The target, a Mur ligase C-terminal domain-containing protein, poses a problem of mixed chemistry. Its site spreads nonpolar side chains over a strand and neighbouring helices, among acidic residues and lysines. A binder must cover the greasy parts without stripping water from charges it cannot pair. Here that binder is a nanobody of 115 residues. All structures and binding outcomes below are computed, and none has been measured.

Target sequence: MRATIQSIEKALDNKLVSARKENLQRLADIEHRLEFVATVDGVEYINDAKSTDVNSTWYSLDCLEGPVIWIASSCQFEEDYALLKEVDISNVKALIVLGEAKDEFVRRFDGRIELVTKVNTLTEAVSHAMIGSDKGDMVLFSPACSDYQNFRHYKEAGQQFRKAVREVQLINR

Starting nanobody: QVQLQESGGGLVQAGGSLRLSCAVSGITVSTYIMYWYRQAPGKQRELVAIILRSGRTYYADSAKGRFTISRDNTKNTVYLQMDNLKPEDTAVYYCNAQRAVDDYWGQGTQVTVSS

In silico complex, binder last:
Amino acid sequence: MRATIQSIEKALDNKLVSARKENLQRLADIEHRLEFVATVDGVEYINDAKSTDVNSTWYSLDCLEGPVIWIASSCQFEEDYALLKEVDISNVKALIVLGEAKDEFVRRFDGRIELVTKVNTLTEAVSHAMIGSDKGDMVLFSPACSDYQNFRHYKEAGQQFRKAVREVQLINR
Amino acid sequence: QVQLQESGGGLVQAGGSLRLSCAVSGITVSTYIMYWYRQAPGKQRELVAIILRSGRTYYADSAKGRFTISRDNTKNTVYLQMDNLKPEDTAVYYCNAQRAVDDYWGQGTQVTVSS
């Protein structure tokens, strides 16, 4: 019995994804890696600021089973744009791009995601996510790049995300 | 050349109503996601309402039940109907159109709600 090259590559990719999911679950207690922050009005807020490349964000998106509102960084995706085309983003309900996004990044999602918007701050991003969310949605902050805003380190970005979520939590009692 | 022109602002007493208009030229509004934002003095600009290309709408909590965004494709115009206005609604209101790389803004219209 002979399998096609594509079917063999797909089977290997699935095994690699499964191993990454298991390792990510063991790292779930690590700060800024798929870190649960809060539930606000039935919407879960997840800090994944440590996902500073496309592959890490892809893995995070693939781990989430419900509708996702994805907050991504505006940094450069030029080397990884082809990978984004191949990623299953059918669970991504909305994309919020933080900062001065590259036009090529935004264009890849226009027509694939009904709501795509650009914002300047994480506070604005979380506010837009709240407005566009429904009960059962997940808001994922996963930057998919390492050099984007005035953040000095992914920890600063993650801390700002948690602060923005806390502000929303205090407003919604 | 793309132009977004807001109008319909003004002074109104609390409990009153206003309808803002955003007349658009140079693009077709039905192919864009259309937004209303507002900015009060000394505060950051905040999102008020969204109308998607499909016609689906979203509202900030401060606007739910009082504000209605709508679109008239034959006039290429987006509206914000604001009812039961409160003093905290006082702000400059901006229309915004986004699609892929396009990000167009109007100059804004002042809304002032007195006690």

Numbering runs sequentially along each chain, not by an antibody scheme. Each trial mutates the best design so far, called the parent.

## Trial 1: Position 53

As a result of R53->K, predicted affinity is essentially neither gained nor lost. In binder CDR2, R53 forms a salt bridge with target D110, which the shorter lysine only grazes. Binder A100 also loses contact with that aspartate. The bridge therefore seems dispensable, at least while the positive charge remains. The parent keeps R53.

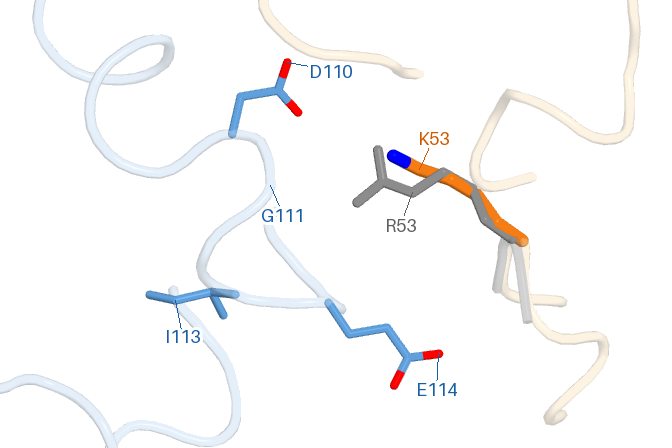
R53->K near target D110 and E114, with the old side chain gray, the new one orange and target residues blue. Here and below, any dashes link polar atoms that lie close in one sampled model; some don't hold up in repeat predictions, and the text doesn't count them.

## Trial 2: Positions 52 and 53

Under L52->K + R53->K, interaction with the target is predicted to be strongly disfavored. Binder L52, in CDR2, rests against target E114 and L115, and the variant cannot be placed reliably. Since R53->K alone is neutral, the likely cause is a charge replacing leucine's nonpolar contact.

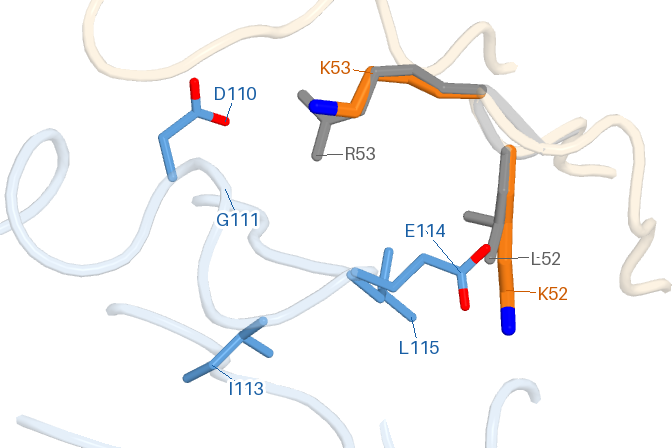
L52->K + R53->K laid onto the parent's pose, near target D110, E114 and L115.

## Trial 3: Position 33

I33->E on the binder sends predicted binding far below the parent's. This CDR1 isoleucine touches target L115, and with glutamate no credible complex emerges. A carboxylate plausibly suits neither that leucine nor the acidic target E114 next to it.

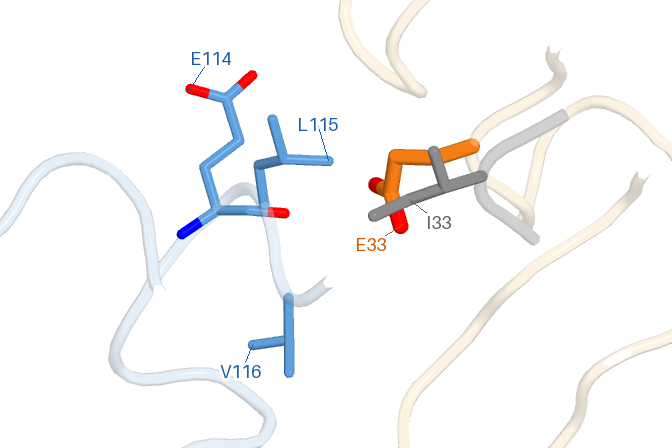
I33->E beside target E114, L115 and V116.

## Trial 4: Position 53

R53->Y within CDR2 strongly disfavors modelled binding. Arginine pairs with target D110, whereas the tyrosine variant has no dependable pose. Given that lysine is tolerated, the position appears to prefer a flexible cation to a bulky neutral ring.

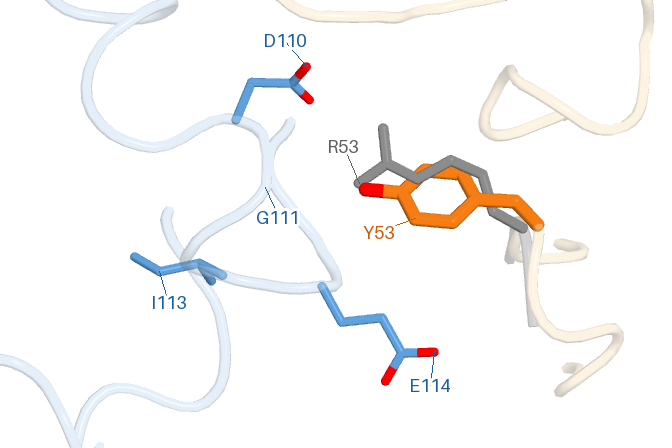
R53->Y laid onto the parent's pose, near target D110, I113 and E114.

## Trial 5: Position 56

Under R56->Y, the interface is expected to become much weaker. R56, in binder CDR2, makes a salt bridge with target D134. The variant's placement is uncertain, but tyrosine cannot form an ion pair, which may explain the loss.

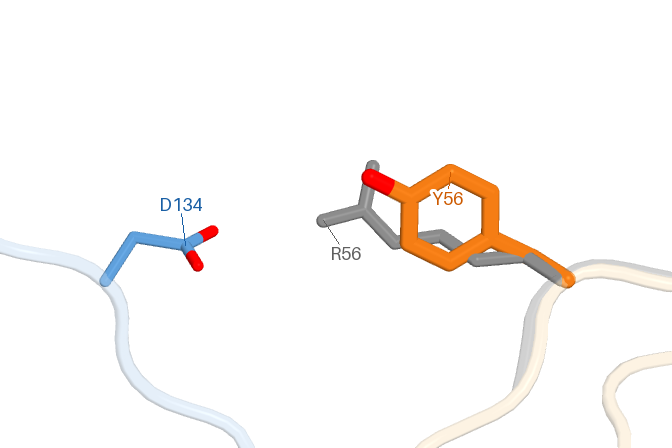
R56->Y laid onto the parent's pose, beside target D134.

## Trial 6: Position 54

Relative to the parent, S54->R seems to strongly disfavor complex formation in the model. This CDR2 serine hydrogen-bonds to target E114. Although arginine complements that charge, no convincing pose results, perhaps because the space suits only a small side chain.

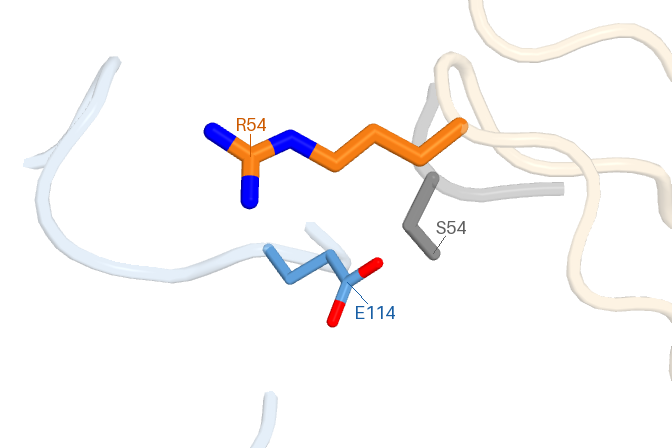
S54->R beside target E114.

## Trial 7: Positions 52 and 99

As a result of L52->M + R99->D, much predicted affinity is lost. In the parent, L52 lies against target E114 and L115, while R99 in CDR3 just brushes target D110. With leucine's branched shape gone, a charge reversed and no reliable structure, the effects cannot be separated.

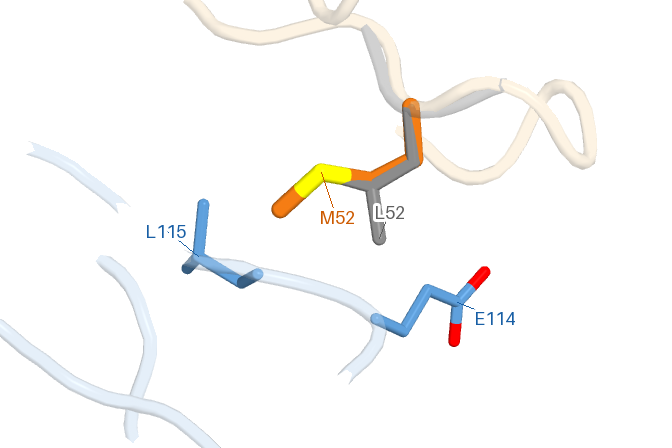
L52->M laid onto the parent's pose, beside target E114 and L115.

## Trial 8: Positions 98 and 99

Under Q98->R + R99->D, interaction with the target is predicted to be favored. In CDR3, R98 keeps glutamine's hydrogen bond to the backbone of target K118. Position 99 trades its marginal contact with target D110 for a backbone-to-backbone hydrogen bond with the same lysine.

The pose shifts too. Binder Y35, I50 and V101 gain packing against target H128, I131 and V106 respectively, while binder Y35, A100 and V101 lose it against target T117, D110 and R107. A better fit along the strand may explain the gain, though neither mutation can be credited alone. Both are carried forward, and tolerance of D99 here casts suspicion on L52->M in trial 7.

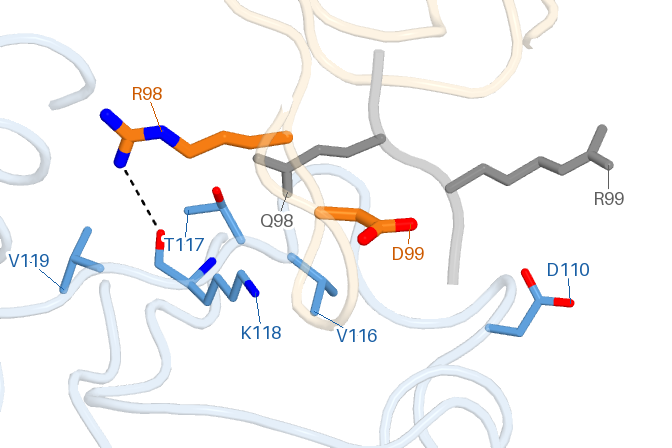
Q98->R + R99->D near target D110, T117 and K118.

## Trial 9: Position 101

V101->I on the binder raises predicted binding above the parent's. This CDR3 residue still contacts target D103 and V106, and its backbone now hydrogen-bonds to target K118, while binder R98 loses its bond to that lysine's backbone. The extra carbon may fill the space against the helix better. I101 joins the parent.

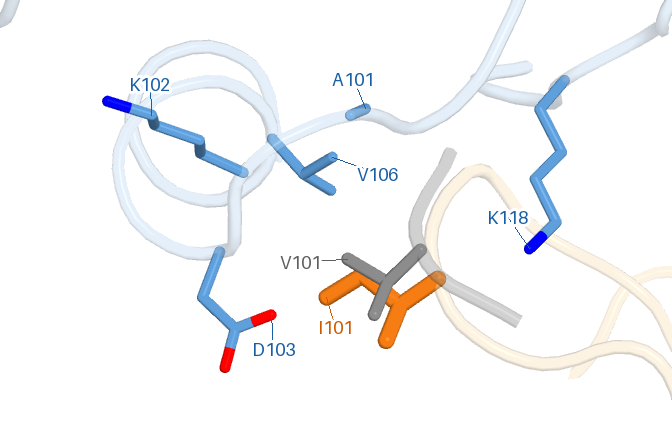
V101->I near target D103, V106 and K118.

## Trial 10: Position 56

R56->I within CDR2 strongly disfavors computed binding. Arginine bridges to target D134 despite the nearby positive charge of target K93, and the isoleucine variant finds no settled pose. As with tyrosine, losing the ion pair probably outweighs any relief from repulsion.

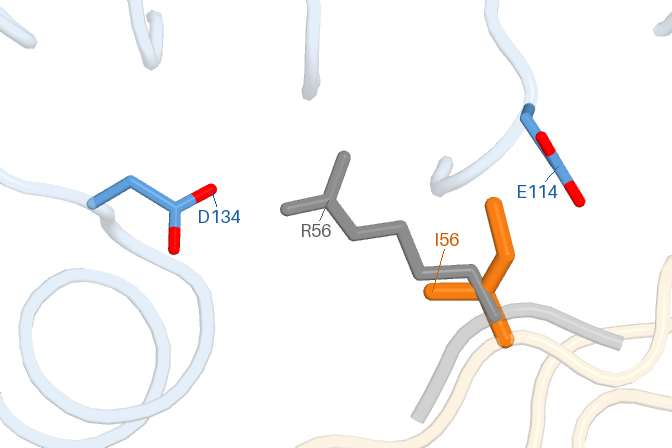
R56->I near target E114 and D134.

## Trial 11: Position 33

Under I33->T, the interface is expected to become much stronger. Threonine preserves the contact with target L115, and binder R98 gains a hydrogen bond to target T117. Unlike glutamate, threonine is neutral and beta-branched like isoleucine, and its smaller size may let the binder settle better. The contacts do not fully explain so large a gain. T33 is carried forward.

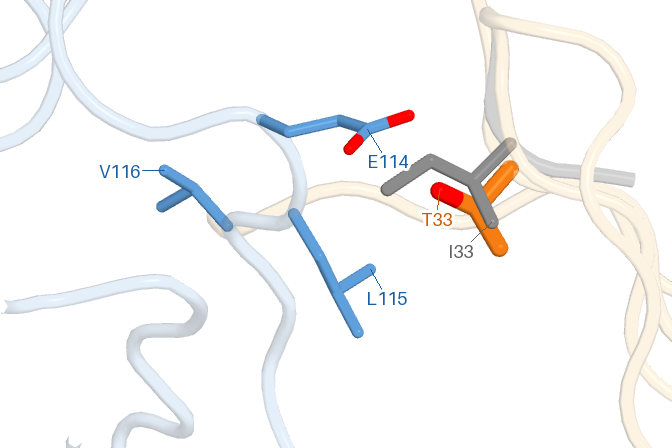
I33->T beside target E114, L115 and V116.

## Trial 12: Position 58

Relative to the parent, Y58->V seems to strongly disfavor the modelled complex. This CDR2 tyrosine lies across target I131, G132, S133 and D134 and hydrogen-bonds to the last. The variant has no trustworthy pose, presumably because valine lacks both the broad ring and the hydroxyl.

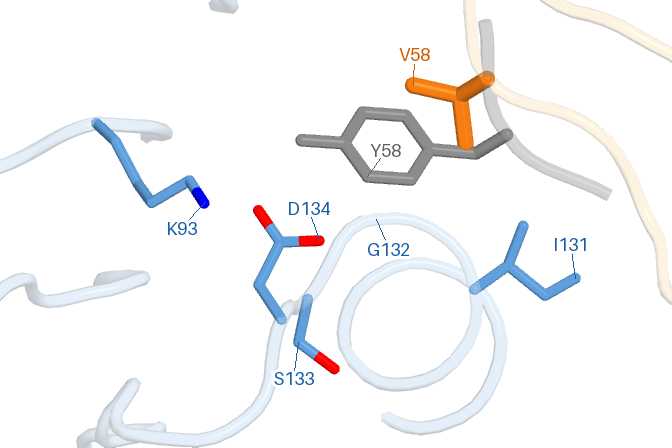
Y58->V near target K93 and I131 through D134.

## Trial 13: Position 56

As a result of R56->K, predicted affinity is about unchanged. Lysine retains the salt bridge with target D134, though it sits near the like charge of target K93, to which binder Y58 gains a hydrogen bond. Set beside tyrosine and isoleucine, this suggests that positive charge is what matters here. The parent keeps R56.

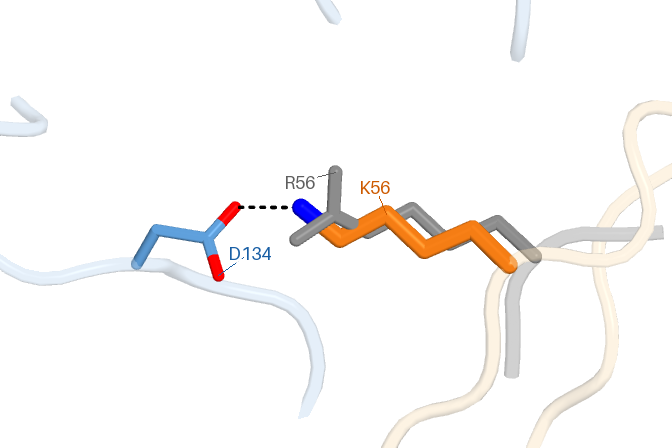
R56->K beside target D134.

## Trial 14: Position 58

Under Y58->S, interaction with the target is predicted to be disfavored. Of tyrosine's contacts, serine keeps only target I131, and a new salt bridge from binder R56 to target E114 apparently fails to compensate. Serine costs less than valine, possibly because a small polar group is easier to accommodate by this loop.

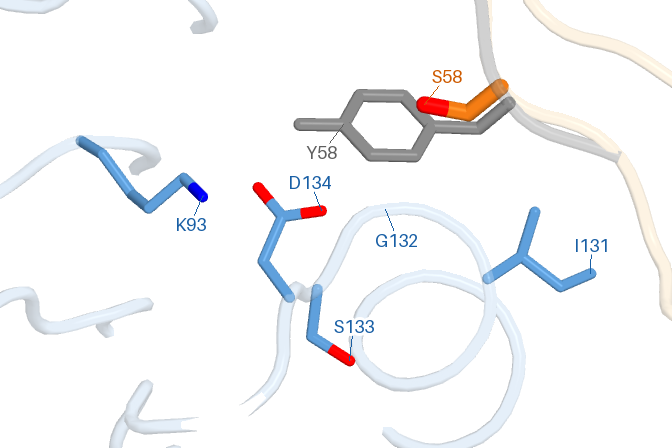
Y58->S near target K93 and I131 through D134.

## Trial 15: Positions 52 and 101

L52->K + I101->K on the binder takes predicted binding far below the parent's. The leucine contacts target E114 and L115, and the isoleucine target D103 and V106. With lysines, no reliable arrangement appears. Both put charge into nonpolar packing, and although trial 2 implicates L52->K, the share due to I101->K is unknown.

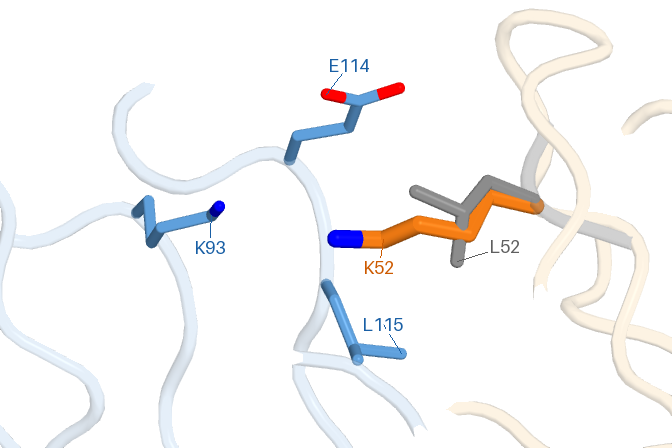
L52->K laid onto the parent's pose, near target K93, E114 and L115.

## Trial 16: Positions 58 and 101

Y58->K + I101->V within the binding loops strongly disfavors predicted binding. Binder K58 still touches target I131 and G132 and bridges to D134, but covers less of the loop and approaches the positive target K93. Binder V101 keeps isoleucine's contacts. Binder R56 and R98 gain salt bridges with target E114 and E124 respectively, while R98 loses its hydrogen bond to target T117. Added ion pairs seem unable to offset losing the ring and reversing trial 9 together.

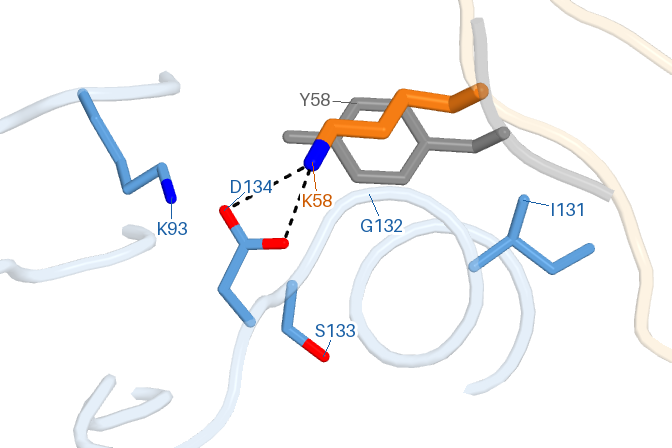
Y58->K near target K93 and I131 through D134.

## What this target wants

The best design is that of trial 11, carrying I33->T + Q98->R + R99->D + V101->I. It is predicted to bind far better than the start, with a confidently modelled interface.

Final nanobody: QVQLQESGGGLVQAGGSLRLSCAVSGITVSTYTMYWYRQAPGKQRELVAIILRSGRTYYADSAKGRFTISRDNTKNTVYLQMDNLKPEDTAVYYCNARDAIDDYWGQGTQVTVSS

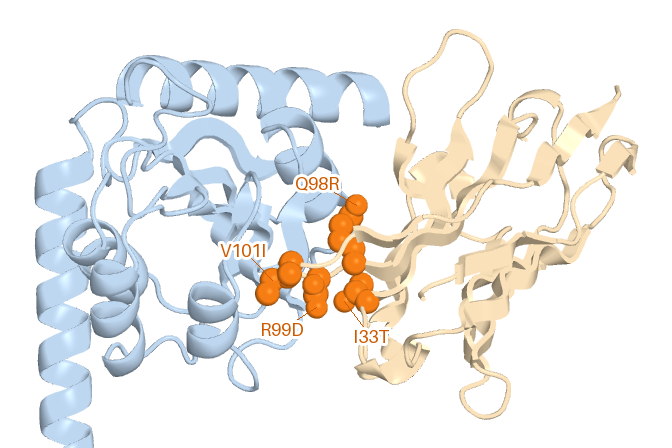
The final complex, with the target pale blue, the binder pale orange and side chains that differ from the start as orange spheres.

Along the target strand, the predictions favor a small neutral T33 and a nonpolar L52 on the binder, both against target L115. In CDR3 they favor R98 with D99 beside target T117 and K118, and hydrophobic I101 against target V106. Binder Y35, L47 and I50, never varied here, cover the helix bearing target H128 and I131.

Around this core, they favor a flexible cation at binder position 53, a small hydrogen-bonding residue at 54 facing target E114, a cation at 56 for target D134, and tyrosine at 58 spanning target I131 through D134. They argue against an acid at 33, lysine and probably methionine at 52, arginine at 54, bulky neutral residues at 53 or 56, and removing the ring at 58.